# Antibody Fv variants against a Streptomyces Rieske (2Fe-2S) protein

Target sequence: MTAGAPQLRGGSRTEPVVRQVTEDLVLVEMGDRKVLAAARCPHRQGKLKFARVDGERLRITCPLHHSTFDLTDGARLSGPKCDTLRVVDALPDPPPGAAS

Starting Fv: VH: QITLKESGPTLVKPTQTLTLTCSFSGFSLDNVLIRVGWIRQPPGKALEWLALINAWDQKIHTTSLKTRLTISKDTSKNQVVLTMTNMDPVDTATYYCARLDVPHQGGGGAFDIWGQGTTVTVSS VL: ELVLTQPPSVSAAPGQKVTISCSGSSSNIGRDGVSWYQQLPGTAPKLLIYDNNKRPSGIPDRFSGSKSGTSATLGITGLQTGDEADYYCGTRDFSTRLSVFGGGTELTVL

Modelled complex:
């Protein structure tokens, strides 16, 4: 058992944040990048405001059954079979390996 | 009341750069659900979407003109600016700016308010 | 060919009904909401229908929209001579995130 929770010291890096912006939409913030996406996972309607976000790989993982989606196009990368996650805004330019 | 109005030159020579300004009122481009876009229409032809800009400066341009188009915003002036390089007579059209509203379930939204349009002629 | 396909023209007499089709694909109409625009001669387009079948305030209920699969339809009942205009469908292509319009349909009321 650890003695206490780790403390974050002052740094320049911003942790990914998911904000509810409407009943049906969340805004995922990953440093300078922002993605507007459906608020509910296509699998079983898990609330994506509580999702884990990998800002380096541009991925979001639903907390309910761990479906993982690519934030550039909404493609399901792993987890239970389901429809593509709806992503409303496109990123300014796709990452080089994704769009070419 | 929500309004948009296009301004800029009405006559441009081939190879010149066109700069159009969309001045708007009655809404803020700081709203994450609101975008402003540009659409053109050559005489007697269909609408052609050109570009879109949102609250966090994300920009999307039609693929065929991406290398010629720049879209930007000036939030302090409530303006969106379109620049199009290397104009050609085939670019003669009425240019519209319009507001795109993403009202709910995550679709691409709709252009709910349009400017009156400005006609640009490209002639040698 | 255009991403969204509309008939080039339709016509009907006053008081009648017309429909205007808009055919797309699973990457656009199949995934995103469809909008419809009316362009009266010499004017800017005006939003008639958004999100497949919803009307903005001020649009009469004789204008209707529907979607099935990858196709959308605009319906106009009780045709009036003032409905003579060009009509465009619009949506977003999900795979490219680009906004797209159909080629337009010229409605003549005879």
């Amino acid at each position: 058992m650890t003695a206490g929770a780790p403390q974050l010291r002052g740094g320049s890096r911003t942790e990914p944040v998911v904000r509810q912006v409407t009943e049906d939409l969340v805004l995922v913030e990953m440093g300078d990048r922002k993605v507007l996406a459906a608020a509910r996972c296509p699998h079983r309607q898990g609330k994506l405001k509580f999702a884990r976000v990998d800002g380096e790989r541009l991925r979001i993982t639903c907390p309910l059954h761990h479906s993982t989606f690519d934030l550039t196009d909404g493609a399901r990368l792993s987890g239970p079979k389901c429809d593509t996650l709806r992503v409303v805004d496109a990123l300014p330019d796709p990452p080089p390996g994704a769009a070419s | 009341q929500i309004t948009l109005k296009e301004s800029g030159p009405t006559l441009v020579k081939p190879t010149q750069t066109l700069t159009l300004t969309c001045s708007f009122s009655g809404f803020s481009l700081d709203n994450v659900l609101i975008r402003v876009g540009w659409i053109r229409q050559p005489p007697g032809k269909a609408l052609e979407w050109l570009a879109l800009i949102n609250a966090w400066d994300q920009k999307i341009h039609t693929t065929s003109l991406k290398t010629r188009l720049t879209i930007s915003k000036d939030t302090s002036k409530n303006q969106v600016v379109l620049t199009m390089t290397n104009m050609d007579p085939v670019d003669t059209a009425t240019y519209y700016c319009a507001r795109l509203d993403v009202p709910h379930q995550g679709g691409g939204g709709a252009f709910d308010i349009w400017g009156q349009g400005t006609t640009v002629t490209v002639s040698s | 060919e255009l991403v969204l396909t509309q008939p080039p023209s339709v016509s009907a007499a006053p008081g009648q009904k017309v429909t205007i089709s808009c055919s797309g694909s699973s990457s656009n109409i199949g995934r995103d909401g469809v909008s419809w625009y009316q362009q009266l001669p010499g004017t800017a387009p005006k939003l008639l229908i958004y999100d497949n079948n919803k009307r903005p305030s001020g649009i009469p209920d004789r204008f209707s929209g529907s979607k099935s699969g990858t196709s959308a339809t605009l319906g106009i009942t009780g045709l009036q001579t003032g409905d003579e205009a060009d009509y465009y469908c619009g949506t977003r292509d999900f795979s490219t995130r680009l906004s797209v319009f159909g080629g337009g349909t010229e409605l003549t009321v005879l």

The site on the Rieske protein combines strand residues, including V21, L27 and K34, with the loop spanning L85 to P92. Binder residues carry H: (heavy) or L: (light), target residues have no prefix, and numbering is sequential along each chain. All structures and binding effects here are computed, not measured. Each step is compared with the current lead, initially the starting Fv, and edits carry forward only where stated.

## 1. H:Q105H + H:G107E

In CDR-H3, H:Q105 rests against D24, while H:G107 grazes R86 and V88. Predicted stability is essentially unchanged. H:H105 hydrogen-bonds to E23 and H:E107 forms a salt bridge with R86, but H:W56 loses its packing against D89, possibly offsetting those gains.

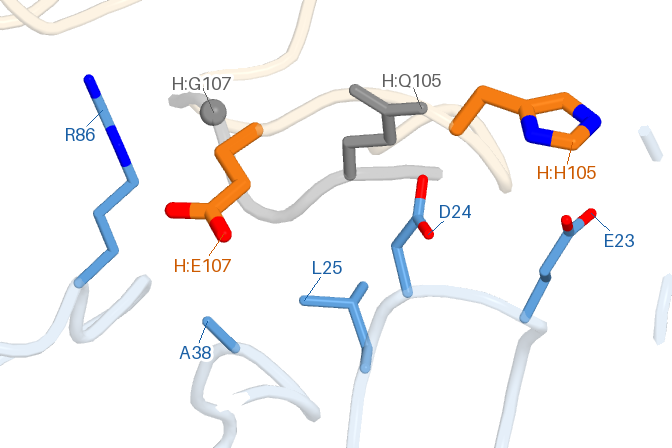
H:Q105H + H:G107E near E23, D24 and R86, with old side chains gray, new ones orange and target residues blue. These views use one predicted model apiece and draw its polar contacts as dashes; the text follows the consensus of the predictions, so the two can differ.

## 2. H:G106A

H:G106 in CDR-H3 lightly contacts L25, R86 and V88. Alanine is predicted to stabilize the complex and joins the current lead. It only brushes R86, so contacts do not explain the gain; it may restrain a glycine-rich loop.

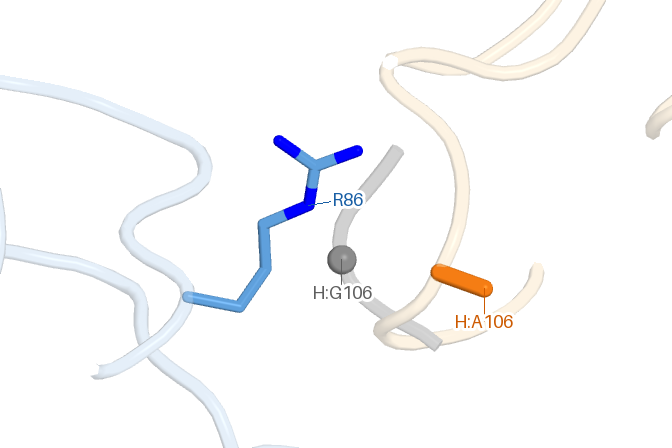
H:G106A beside R86.

## 3. H:Q105Y + L:D32Y

H:Q105 now skims D24, L25 and R86, while L:D32 in CDR-L1 forms a salt bridge with R86. The pair is predicted to destabilize the complex greatly. No reliable pose emerges. Losing the charge pair is a plausible cause, although added bulk at H:105 may contribute.

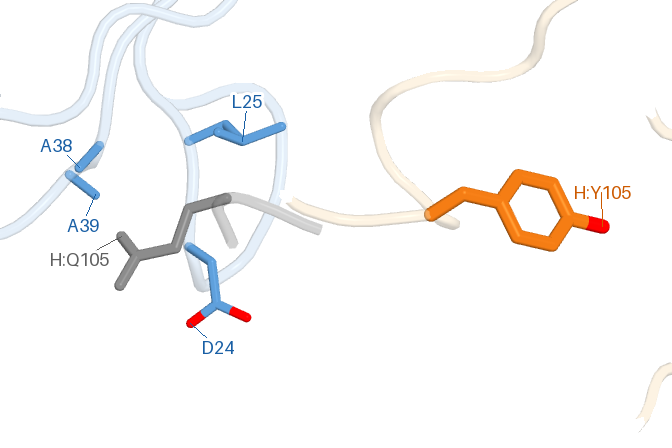
H:Q105Y overlaid on the earlier pose near D24, L25 and A38.

## 4. H:N54D + H:H61A

In CDR-H2, H:N54 hydrogen-bonds to D89, and H:H61 has no consistent target partner. These edits are predicted to destabilize the complex. The resulting pose is uncertain, but aspartate would replace a hydrogen-bond donor with a negative charge beside D89, suggesting repulsion.

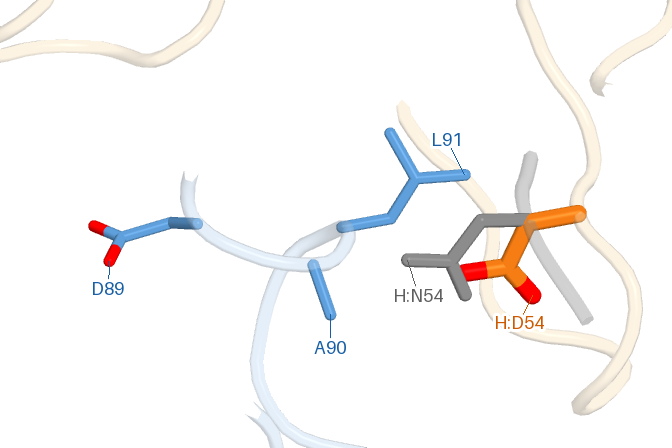
H:N54D near D89, A90 and L91.

## 5. H:I60N + L:F94Y

H:I60 in CDR-H2 just reaches D93, and L:F94 in CDR-L3 lies against T84 and R86. The combination is predicted to stabilize the complex, and both edits are kept. H:N60 makes no persistent contact, whereas L:Y94 retains R86 packing and hydrogen-bonds to the L85 and V87 backbone. H:Q105 also gains a backbone hydrogen bond with R86. The added hydroxyl plausibly helps, though its effect is not isolated.

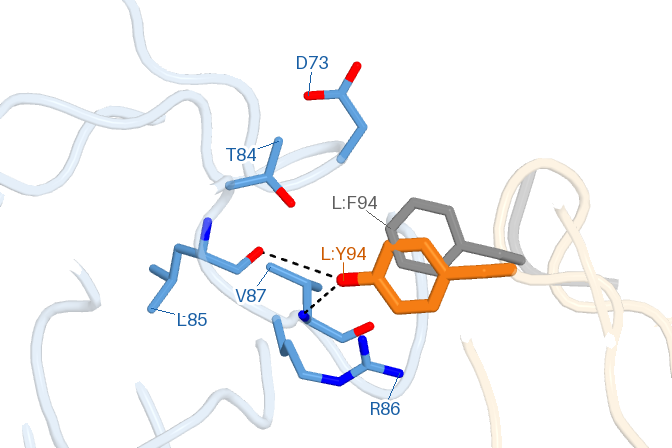
L:F94Y beside T84, L85, R86 and V87.

## 6. H:R35G + L:Y94N

H:R35 in CDR-H1 forms a salt bridge with D89, while L:Y94 engages L85 through R86 to V87. A large destabilization is predicted. The variant cannot be placed confidently, perhaps because it gives up both a charge pair and aromatic packing along the target loop.

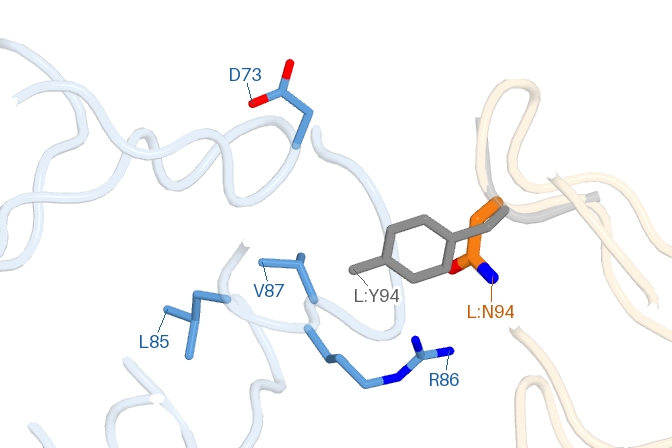
L:Y94N overlaid on the earlier pose near L85, R86 and V87.

## 7. H:V102L + L:R97Y

H:V102 in CDR-H3 grazes L25. L:R97 in CDR-L3 hydrogen-bonds to the V87 and V88 backbone and leans on A90. This step is predicted to destabilize the complex strongly. H:L102 meets V88, but L:Y97 keeps only the A90 packing. The missing backbone bonds probably matter, though leucine may share responsibility.

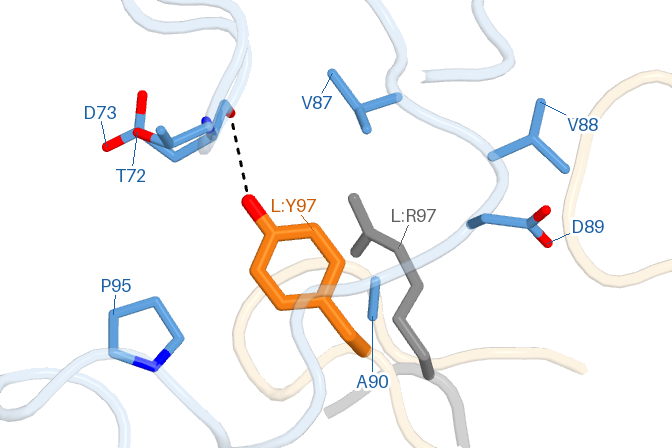
L:R97Y near V87, V88 and A90.

## 8. H:W56N + H:P103E

H:W56 in CDR-H2 covers L27, K34 and D89 and hydrogen-bonds to the K34 backbone; H:P103 in CDR-H3 brushes L25. Together, the edits are predicted to destabilize the complex severely. No dependable pose results. Asparagine likely cannot replace the broad indole surface, and removing proline may loosen CDR-H3.

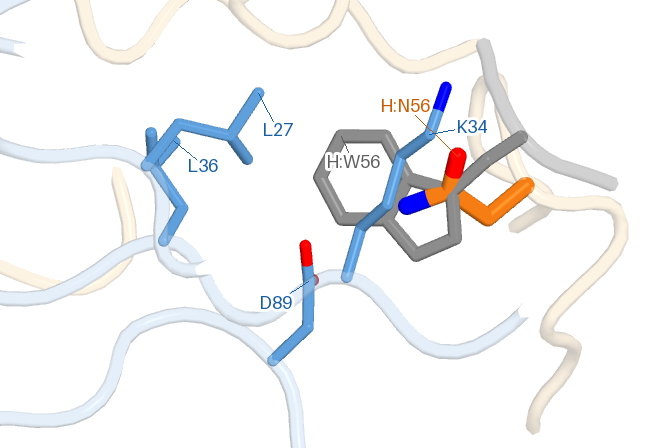
H:W56N near L27, K34, L36 and D89.

## 9. H:Q105S + L:R31K

H:Q105 and the CDR-L1 residue L:R31 each make a backbone hydrogen bond with R86. L:R31 also bonds to T84 and holds its positive charge near R86. The pair is predicted to stabilize the complex and carries forward. H:S105 has no lasting contact, and L:K31 keeps only the backbone bond. Reduced repulsion from R86 may outweigh the lost bonds.

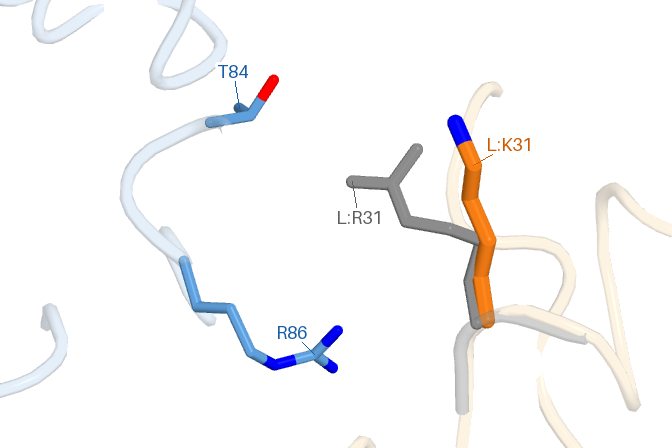
L:R31K beside T84 and R86.

## 10. H:L33V + H:V102S

H:L33 in CDR-H1 sits against V21, and H:V102 against V88. These smaller residues are predicted to destabilize the complex greatly. H:V33 shifts to T22 and L36, H:S102 merely skims L25, and H:W56 loses its K34 backbone bond. New light-chain bonds to T72 and D73 apparently cannot compensate for the disturbed nonpolar packing.

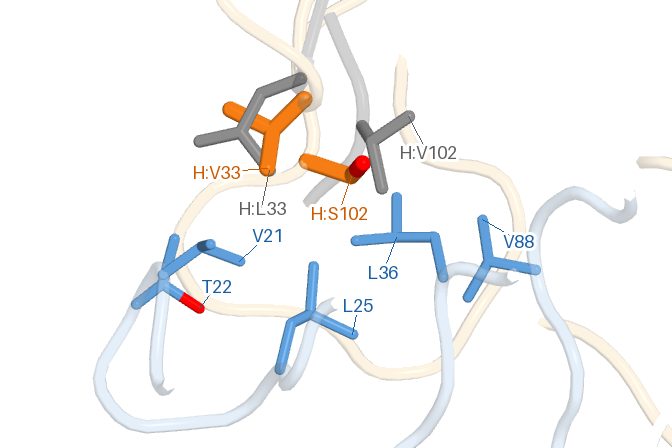
H:L33V + H:V102S among V21, T22, L25, L36 and V88.

## 11. H:N60R + H:G107T

H:N60 lacks a regular partner, and H:G107 lightly contacts R86 and V88. The edits are predicted to stabilize the complex, and both enter the current lead. H:R60 hydrogen-bonds to the A90 backbone, H:T107 remains peripheral, and H:L33 gains packing against L36. Arginine's reach, a stiffer CDR-H3, or both could be responsible.

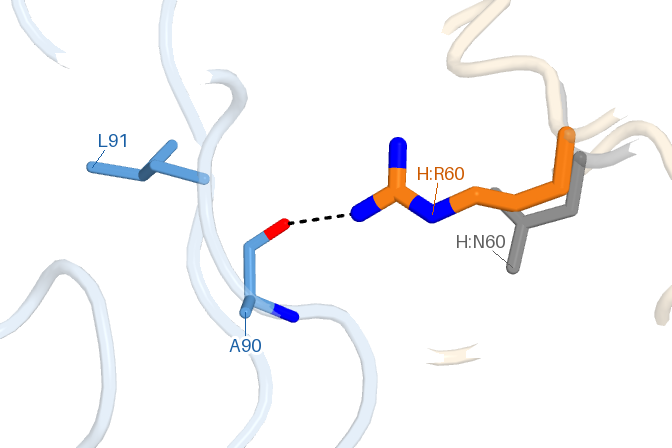
H:N60R near A90 and L91.

## 12. H:V102Y + H:P103E

H:V102 now nestles against L36 and V88, while H:P103 just reaches L25. Destabilization is predicted. H:Y102 keeps V88 but not L36, and H:E103 grazes T22. H:V32 leaves V21, H:H104 leaves D24, and L:R97 loses its V88 bond, suggesting a wider shift in fit.

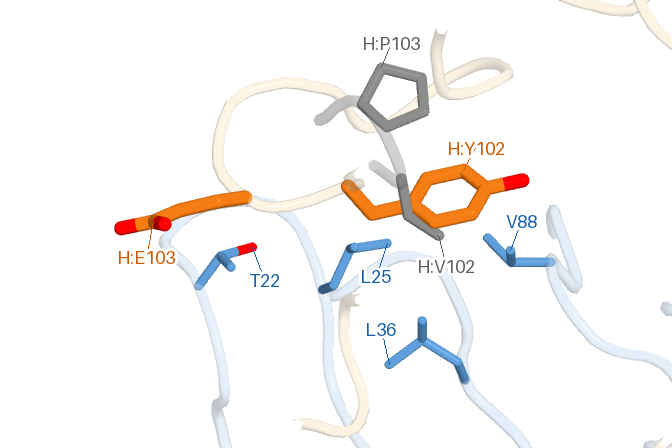
H:V102Y + H:P103E near T22, L25, L36 and V88.

## 13. H:A106M + L:R92F

H:A106 rests on A38. L:R92 in CDR-L3 hydrogen-bonds to the V88 backbone while lying near the like-charged R86. This combination is predicted to destabilize the complex sharply. H:M106 only brushes R86 and V88, L:F92 has no consistent contact, and L:R97 loses its V87 bond. Lost bonds and packing seem to outweigh any relief from repulsion.

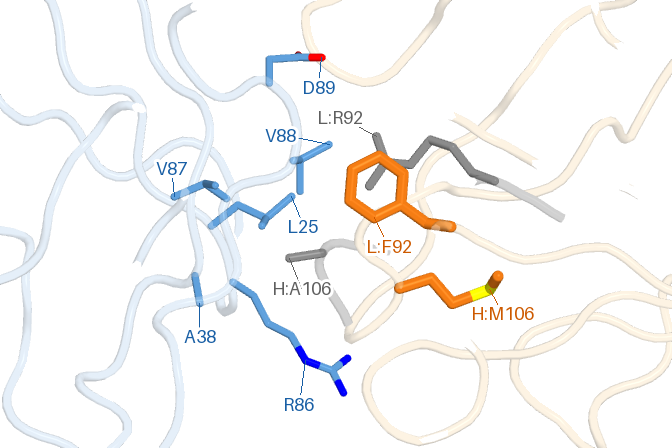
H:A106M + L:R92F near A38, R86, V87 and V88.

## 14. H:R35G

H:R35, the salt-bridge partner of D89, is now edited alone. Glycine is predicted to destabilize the complex greatly. It makes no sustained contact, and H:V32 and H:L33 both leave V21. The salt bridge likely anchors the heavy chain, and its loss could suffice to explain step 6.

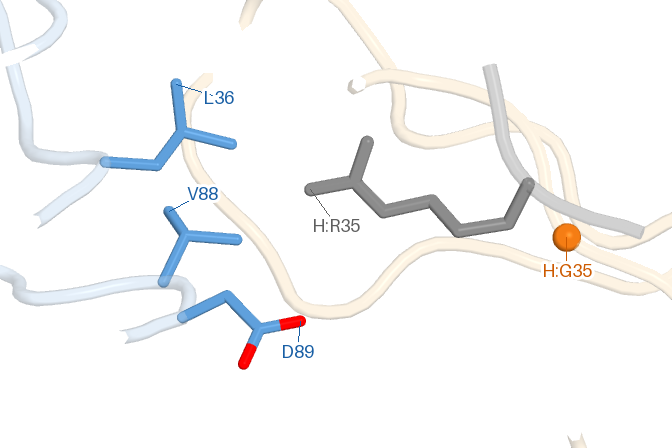
H:R35G near L36, V88 and D89.

## 15. H:P103E

H:P103 has only marginal contact with L25. Glutamate alone is predicted to destabilize the complex. It skims T22 and L25, while other binder residues lose packing against V21, L36 and D24, so proline probably supports the loop's shape. This edit could account for step 12, whereas the larger loss in step 8 also implicates H:W56N.

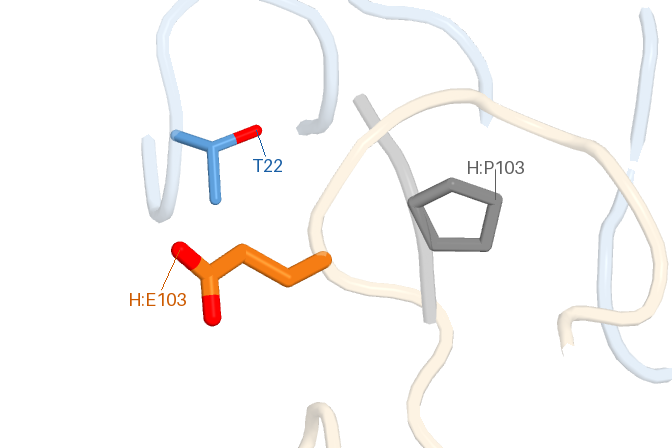
H:P103E beside T22.

## 16. H:V32I + H:W56R

H:V32 in CDR-H1 contacts V21; H:W56 lies across L27 and K34 and bonds to the K34 backbone. The prediction is strong destabilization. H:I32 reaches both V21 and L36, but H:R56 retains only K34 packing, and H:V102 leaves L36. Exchanging the indole for a positive charge beside lysine is the likelier cause.

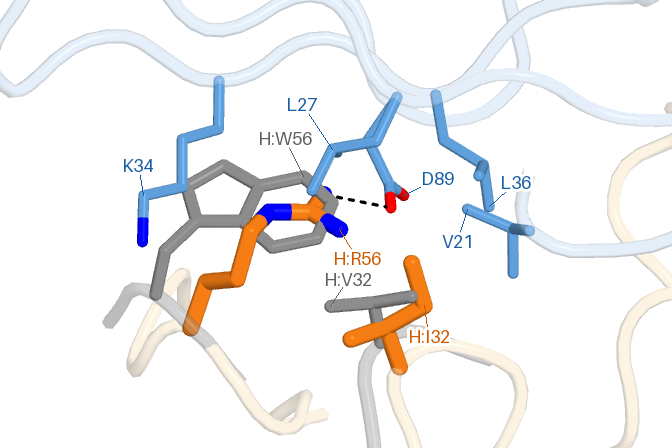
H:V32I + H:W56R among V21, L27, K34 and L36.

## 17. H:W56K + H:V102F

H:W56 engages L27 and K34, and H:V102 adjoins L36 and V88. These edits are predicted to destabilize the complex severely. The pose is unresolved; lost aromatic packing at H:56 and crowding at H:102 are both plausible reasons.

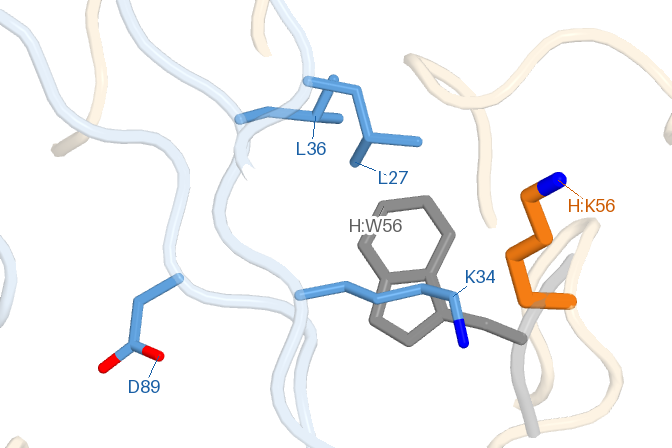
H:W56K near L27, K34, L36 and D89.

## 18. H:V102I

H:V102 fits against L36 and V88. Isoleucine leaves predicted stability about the same, so valine stays. H:I102 keeps both contacts, suggesting that a slightly larger β-branched side chain fits without adding much.

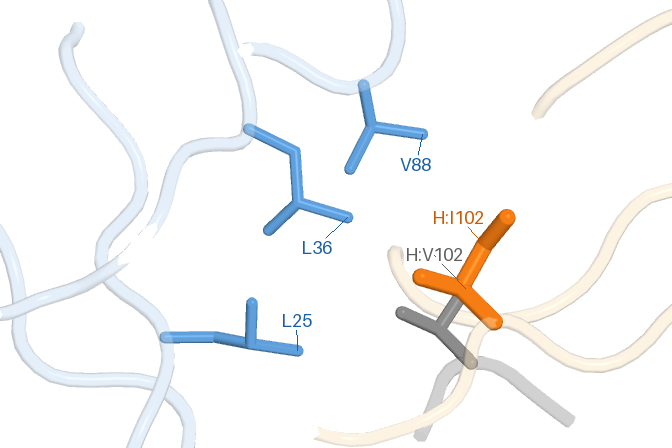
H:V102I near L25, L36 and V88.

## Final design and target preferences

The best design dates from step 11 and carries H:I60R + H:Q105S + H:G106A + H:G107T + L:R31K + L:F94Y. Its interface is modelled confidently, and the complex is predicted to be far more stable than the starting one.

Final Fv: VH: QITLKESGPTLVKPTQTLTLTCSFSGFSLDNVLIRVGWIRQPPGKALEWLALINAWDQKRHTTSLKTRLTISKDTSKNQVVLTMTNMDPVDTATYYCARLDVPHSATGGAFDIWGQGTTVTVSS VL: ELVLTQPPSVSAAPGQKVTISCSGSSSNIGKDGVSWYQQLPGTAPKLLIYDNNKRPSGIPDRFSGSKSGTSATLGITGLQTGDEADYYCGTRDYSTRLSVFGGGTELTVL

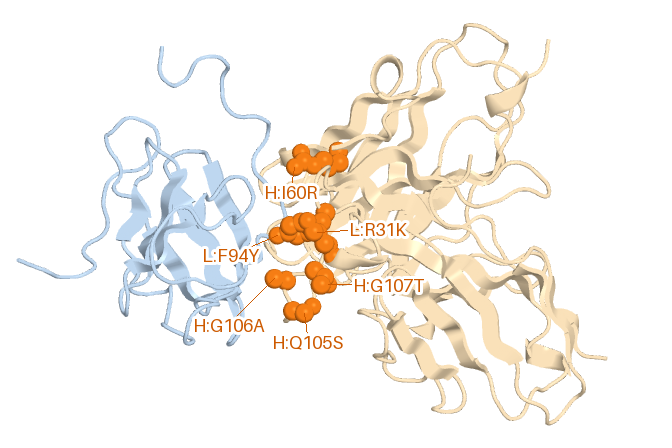
The final complex, with the target pale blue, the binder pale orange and side chains differing from the start as orange spheres.

Along the target loop, the predictions favor complementary charges, H:R35 for D89 and L:D32 for R86, with tyrosine at L:94 against R86. They also favor long hydrogen-bond donors for the backbone: L:R92 at V88, L:R97 at V87 and V88, and H:Q58 and H:R60 at A90.

Across the nonpolar patch, they favor tryptophan at H:56 against L27 and K34, aliphatic residues at H:32 and H:33 against V21, and valine or isoleucine at H:102 against L36 and V88. Proline at H:103 and alanine at H:106 appear to support that fit.

Single edits argue against glycine at H:35 and glutamate at H:103. With less certain attribution, paired edits argue against an acid beside D89, polar or charged replacements for H:W56, and aromatic replacements for L:D32, L:R92 or L:R97.